# A nanobody against a Vibrio helicase

The nanobody covers a mixed surface on a helicase from Vibrio: a helical stretch with exposed proline and phenylalanine, strands rich in aromatic residues and arginine, and loops where acidic and hydrophobic side chains lie together. The sequence shown may be a single domain of the protein.

Target sequence: MKVEIGIHTSAELLQELKEQRIQLNPFALQLFEDQMIQTKQRGQTLSVLVITPSDLGAPFGATLAELVEHAAQKDLEPCPLAVAPYLLLQDILLTKDEYVTLASLPIAKEETYPRGLYLRKRDDGLWLRGYRCDDDFIFPPSMKFVFIDLKAPQEG

Starting nanobody: EVQLLESGGGEVQPGGSLRLSCAASGFTFSSSVLSWYRQAPGKQREWVSVIFDGGNTLYAESVKGRFTISRDNAKNTLYLQMSSLRAEDTAVYYCVRLSTPSSSSPEPFTDYWGQGTLVTVKP

Here is the predicted structure of the unmutated complex.
Amino acid sequence: MKVEIGIHTSAELLQELKEQRIQLNPFALQLFEDQMIQTKQRGQTLSVLVITPSDLGAPFGATLAELVEHAAQKDLEPCPLAVAPYLLLQDILLTKDEYVTLASLPIAKEETYPRGLYLRKRDDGLWLRGYRCDDDFIFPPSMKFVFIDLKAPQEG
Amino acid sequence: EVQLLESGGGEVQPGGSLRLSCAASGFTFSSSVLSWYRQAPGKQREWVSVIFDGGNTLYAESVKGRFTISRDNAKNTLYLQMSSLRAEDTAVYYCVRLSTPSSSSPEPFTDYWGQGTLVTVKP
């Protein structure tokens, strides 16, 4: 599927999320405050794919580093953080009570700093949420991840 | 079992003050990230404030300069000191522990919410 990113400054993006009634948890707020969610202010279209650790060859789950390694063998790459809010603004990927984790590289070496973002749809609407986890945390085999799909056909 | 119990809500006049408390158990309090949310009648839940395990804080613009979040790690208690209260601060206030999954805490992406305490600012 396609997602368009980079249209907004970080401040404009945060305001647009608020106007669309998309809620942010404190870790997501921290990432915006720290300027970690960067945009180019020019549109960019990326192809993304939802996949699980099981589909990546980890039927008992995997760490984030292992998932990135397995994904690379299938021409899948981690996403820039900005992909997450733009997926929510375009209202794609989620059904009720569903969540999807954005596959992204660790932002900082400290495990106490947020590792990335996940998307959640609840009864009270859409959420952009940051998360922390230890580097050795095993993500369940059925957990959905979004990667950039390098093999997707170009528009045209 | 994670438990969060809010208290200190009640009725107050405009310009008044209240201090909310949240008694916590069932998790390592000192390493947790803790937050206050509120929900006014007929409105969406709204984030109010967060205190991180390192002690830094963030506030919603609507409460900056009027509310102070704090924690007492020895008492496993989170506080929200509210001052200069306005009618628009009327809401149920919730204590929230943010999920921090780890190899020793394997529950992914589950935030824990208290039952809430009602704050009413009289017109």

All structures and binding outcomes here are computed rather than measured. Residues are numbered sequentially along each chain, without an antibody numbering scheme. Every substitution is in the binder, and each variant is made from and compared with the template, the best design up to that point.

## The helix and the loop around target F137

What follows from V to I at position 50, where the CDR2 valine rests against target P26?

Result: The variant scores far below the template. I50 still touches P26, but contacts shift elsewhere: binder R45 and D111 gain salt bridges to target D124 and R129, while binder Q44 loses its hydrogen bond to the D124 backbone. The extra carbon may crowd a tight site and shift the whole nanobody.

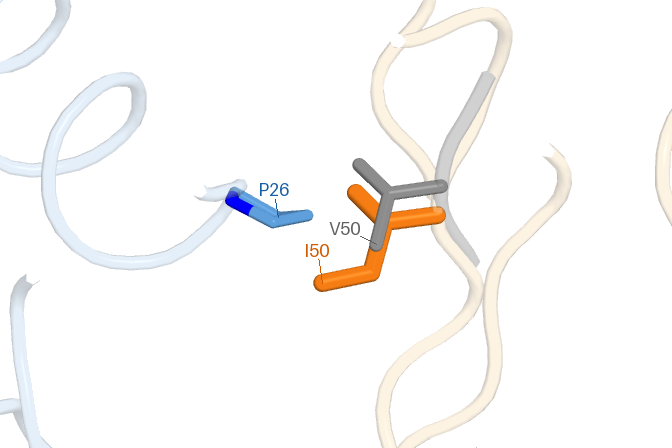
V to I at position 50 beside target P26, with the old side chain in gray, the new one in orange and the target in blue. The close-ups each come from a single predicted structure, whose polar contacts are dashed; a bond that most other predictions lack is treated as absent in the text.

How does the binder respond to S to K at position 31, P to L at position 101 and S to T at position 102? S31 has no stable partner, P101 lies against target F137, and S102 grazes target D134 and F137.

Result: This variant is a better predicted binder and becomes the template. L101 nestles among target Y131, C133, F137 and F139, and its backbone hydrogen-bonds to those of R132 and D134. Binder T102 meets D134, while K31 only brushes R132. Replacing proline frees a backbone NH, and leucine suits the hydrophobic patch, so it plausibly contributes, though the three effects are not separated.

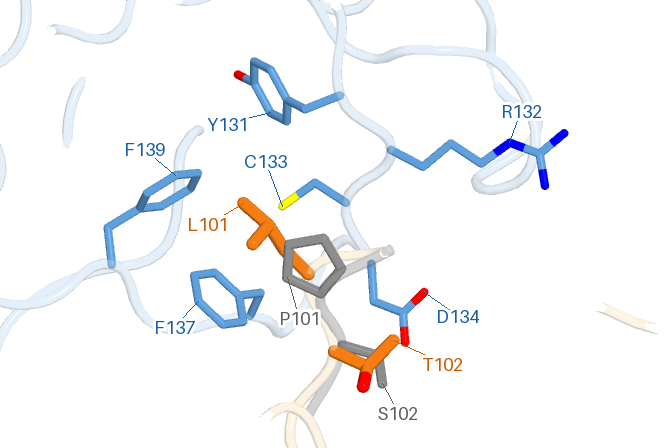
P to L at position 101 and S to T at position 102, with target Y131, R132, C133, D134, F137 and F139.

What about L to K at position 98, T to P at position 100 and L to D at position 101? In CDR3, L98 touches target P26 and F27, T100 touches target R132, and L101 fills the patch around target F137.

Result: The calculation strongly disfavors the combination and finds no reliable binding arrangement. Charges at hydrophobic contacts are probably costly, and proline may distort the loop, but no single substitution can be blamed.

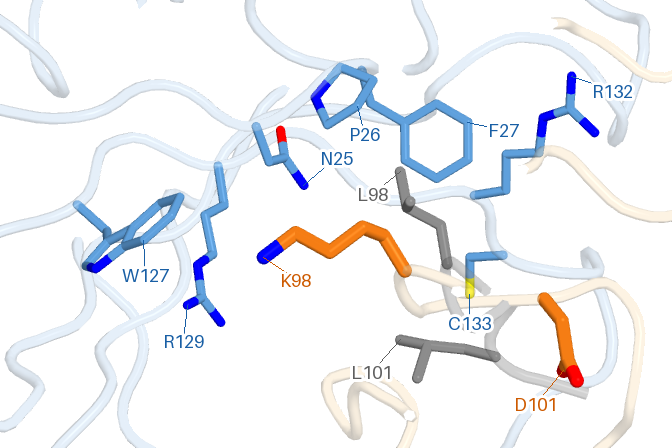
L to K at position 98 and L to D at position 101, overlaid on the template's pose with target N25, P26, F27, W127, R129, R132 and C133.

## The surface facing target P26

Binder S35, in CDR1, makes only glancing contact with target P26. What does S to R at position 35 do?

Result: It is predicted to diminish binding greatly, and the nanobody cannot be placed with confidence. There is probably too little room for a long, charged side chain.

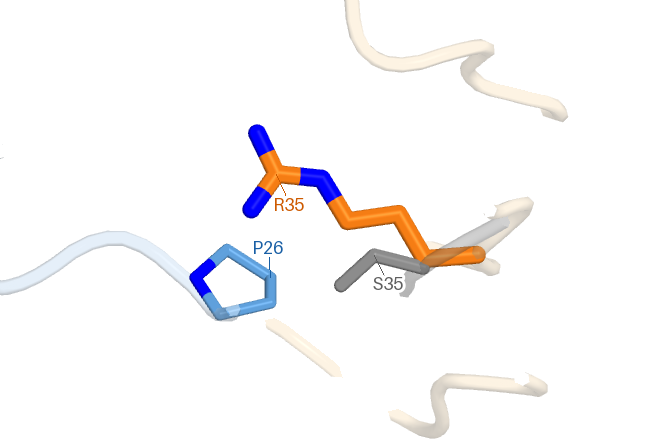
S to R at position 35, with target P26.

How does S to I at position 35 fare, replacing the same light touch on target P26 with a hydrophobic residue?

Result: The variant underperforms in silico. I35 does press against P26, but binder Q44 loses its hydrogen bond to the backbone of target R21 and its contact with Q23. Both replacements are larger than serine, which suggests that size matters here.

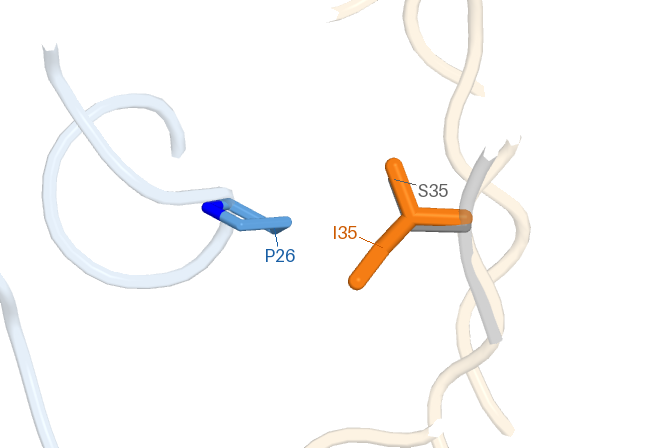
S to I at position 35, with target P26.

Binder V50 still sits against target P26. What is the effect of V to L at position 50?

Result: This is a much poorer predicted binder. L50 keeps the P26 contact and binder W47 joins it, but binder L58 leaves target E33 and binder Q44 loses its bond to target D124. As with isoleucine, slightly more bulk seems to disturb the fit at a distance.

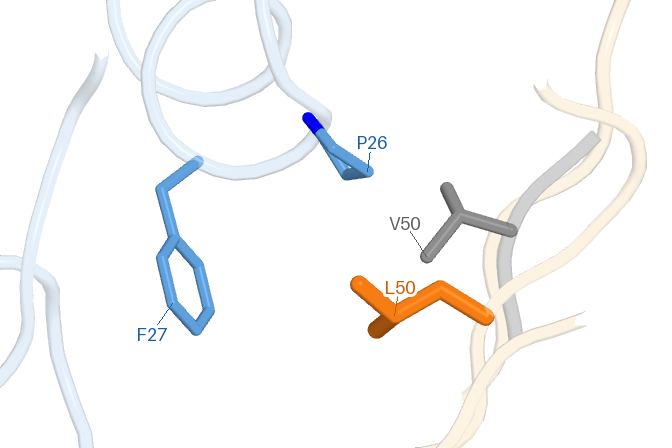
V to L at position 50, with target P26 and F27.

## CDR2 and CDR3 across the site

What happens with D to N at position 53, L to V at position 58 and L to R at position 101? D53 forms a salt bridge with target R132, L58 touches target L29 and E33, and L101 holds the loop around target F137.

Result: The variant falls far below the template in score, with no dependable pose. Removing the charge of D53, shortening L58 and putting arginine in a hydrophobic patch could each contribute.

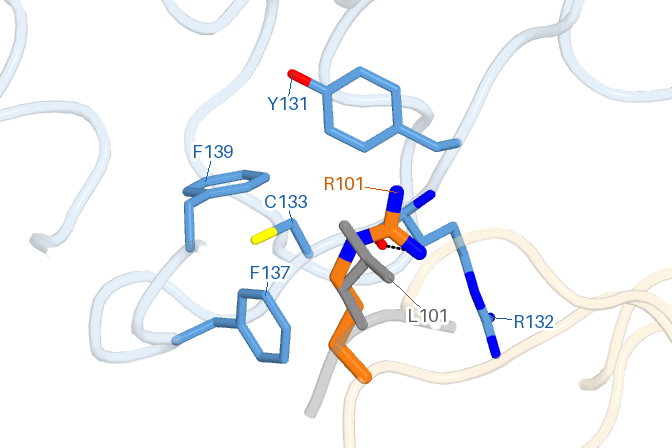
L to R at position 101, with target Y131, R132, C133, F137 and F139.

Binder N56, in CDR2, has no lasting contact with the target. What comes of N to R at position 56?

Result: The substitution is predicted to boost binding and is carried forward. R56 forms a salt bridge with target D34 on the helix, presumably because arginine has the reach and charge that asparagine lacks.

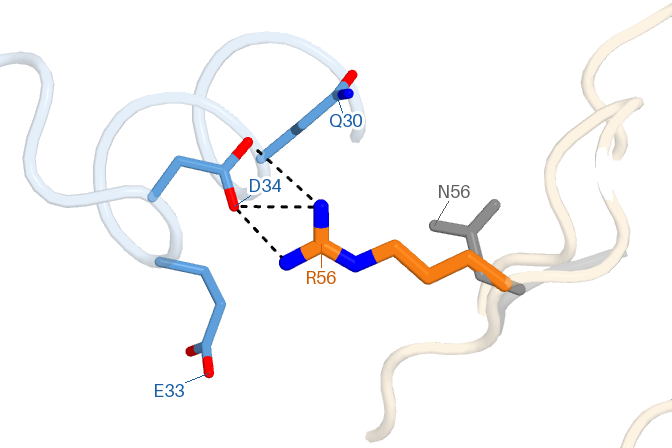
N to R at position 56, with target Q30, E33 and D34.

And S to G at position 103, where the CDR3 serine just skims target F137?

Result: The variant scores level with the template, which keeps serine. G103 makes no consistent contact, so the light touch on F137 appears to matter little.

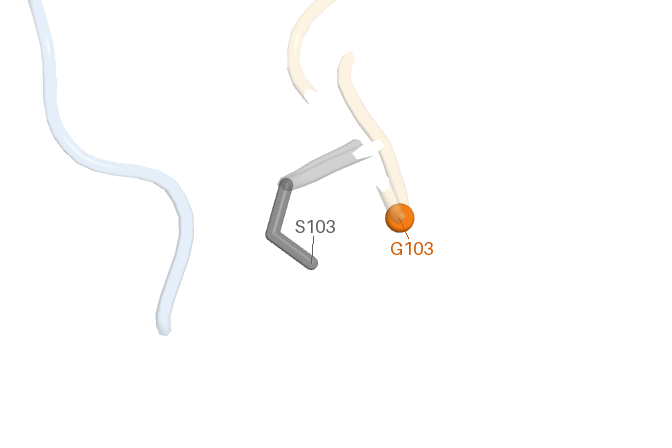
S to G at position 103, with no target residue near enough to show.

How do F to N at position 52, S to Y at position 99 and P to A at position 108 perform together? F52 lies against target F27 and Q30, S99 grazes F27, and P108 touches target M143.

Result: They underperform by a wide margin in silico, leaving the binding geometry uncertain. Lost hydrophobic surface at positions 52 and 108 or crowding at 99 might be responsible.

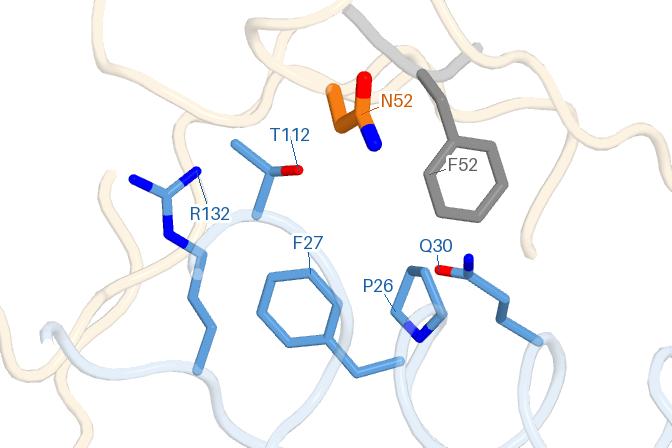
F to N at position 52, with target P26, F27, Q30, T112 and R132.

## Between the helix and the strands

Binder L98 rests on target P26 and F27. What does L to F at position 98 bring?

Result: The variant outperforms the template in silico and replaces it. F98 gives up F27 and spans target N25, P26, W127 and R129. Binder D111 gains salt bridges with target R122 and R129, and binder W113 meets W127, although binder F52 also loses F27. The broad ring seems to link the helix to the strands, where tryptophan and arginine offer flat packing surfaces.

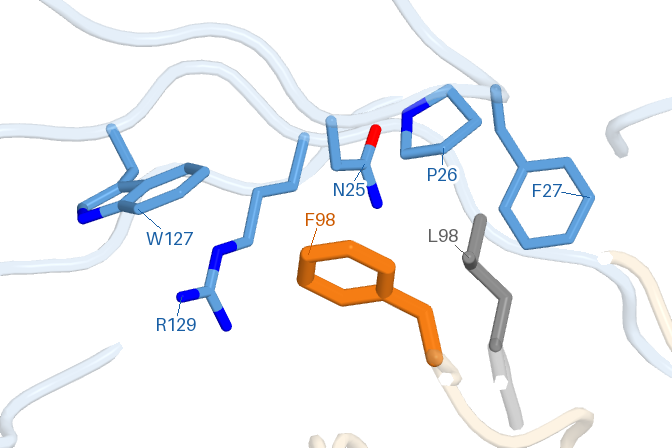
L to F at position 98, with target N25, P26, F27, W127 and R129.

With that ring touching target N25, P26, W127 and R129, how does F to M at position 98 compare?

Result: Methionine is disfavored by the calculation, so F98 stays. M98 touches target N25, P26 and F27 but misses the strands, and binder Y37 loses its hold on target L24 and W127. Like leucine, methionine is hydrophobic but apparently lacks the shape to bridge this gap.

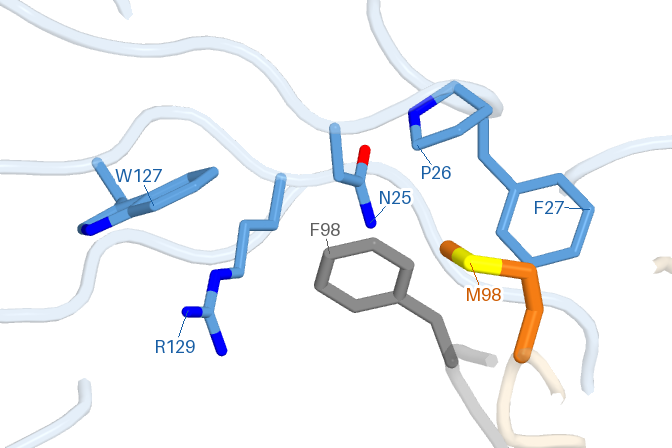
F to M at position 98, with target N25, P26, F27, W127 and R129.

## CDR2 along the helix

Binder F52 now leans on target Q30. What follows from F to Y at position 52?

Result: Predicted binding is essentially unchanged, and the template retains phenylalanine. Y52 keeps Q30, touches target P26 and hydrogen-bonds to its backbone. The new bond may only repay the cost of taking the hydroxyl out of water.

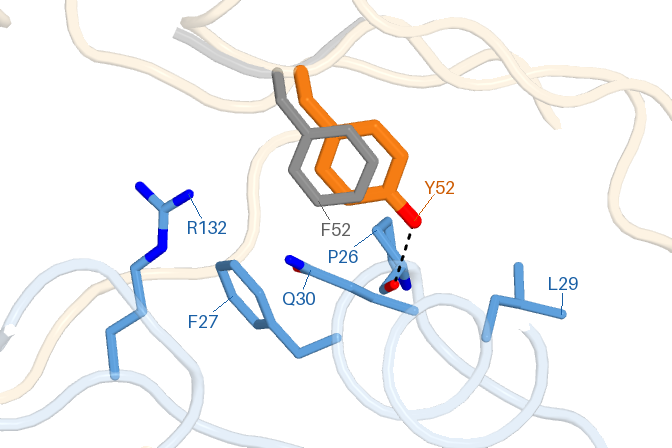
F to Y at position 52, with target P26, F27, L29, Q30 and R132.

Binder R56 pairs with target D34. What does the reversal, R to N at position 56, do in the present template?

Result: The two score about the same, and R56 remains. N56 again has no steady partner, so the earlier advantage of arginine does not reappear now that F98 is present. The contacts do not explain this difference, and the value of the salt bridge is uncertain.

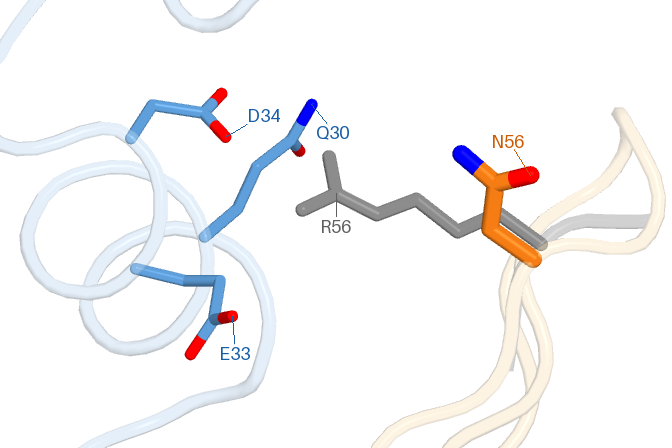
R to N at position 56, with target Q30, E33 and D34.

## CDR3 beside target D134 and F137

What is the effect of T to R at position 102, where threonine lies against target D134?

Result: The calculation shows no clear preference, and T102 is kept. R102 preserves the contact and adds a salt bridge to D134. Competition from water and the cost of ordering a flexible side chain may cancel the attraction.

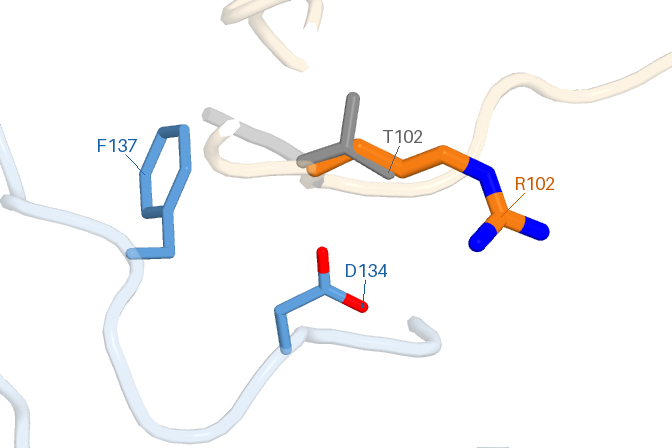
T to R at position 102, with target D134 and F137.

How does L to D at position 101 fare alone? The leucine contacts target Y131, C133, F137 and F139, with backbone hydrogen bonds to R132 and D134.

Result: The variant is a poorer predicted binder and is set aside. D101 holds none of those contacts, including the backbone bonds, and binder F98 loses target R129. A carboxylate probably avoids this hydrophobic patch and its acidic neighbors, taking the backbone away with it.

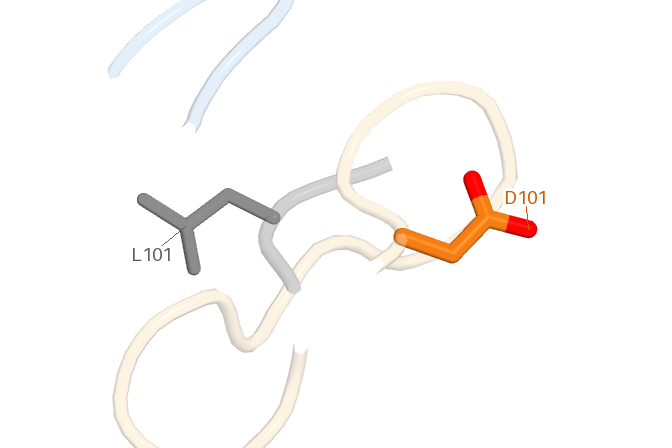
L to D at position 101, with the template overlaid on the variant's pose and no target residue near enough to show.

## The whole interface

The best design overall is the variant that introduces F98, and it scores far above the starting nanobody. It carries S to K at position 31, N to R at position 56, L to F at position 98, P to L at position 101 and S to T at position 102.

Final nanobody: EVQLLESGGGEVQPGGSLRLSCAASGFTFSKSVLSWYRQAPGKQREWVSVIFDGGRTLYAESVKGRFTISRDNAKNTLYLQMSSLRAEDTAVYYCVRFSTLTSSSPEPFTDYWGQGTLVTVKP

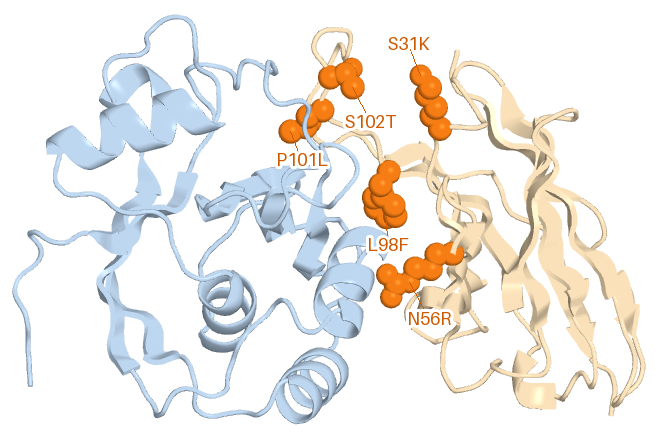
The final complex, with the target in pale blue, the binder in pale orange and the side chains that differ from the start as orange spheres.

## What this target wants from a binder

The predictions favor hydrophobic anchors in CDR3: an aromatic ring at position 98 between target P26 and W127, and leucine at position 101 against the patch around target F137, supported by backbone hydrogen bonds. Binder F109 covers target Y99, Y118, Y131 and M143, and binder Y37, Q44, W47, D111 and W113 extend the modelled interface, though none of these is varied.

Facing target P26, the calculation prefers small binder residues, serine at 35 and valine at 50. Position 52 accepts either phenylalanine or tyrosine. Binder D53 pairs with target R132, but its individual worth is untested. Added salt bridges are an unreliable source of predicted gain: arginine at 56 helps in one comparison and is neutral in another, and arginine at 102 changes little.

The predictions argue against extra bulk at positions 35 and 50, a flexible chain in place of the ring at 98, and charge at 101.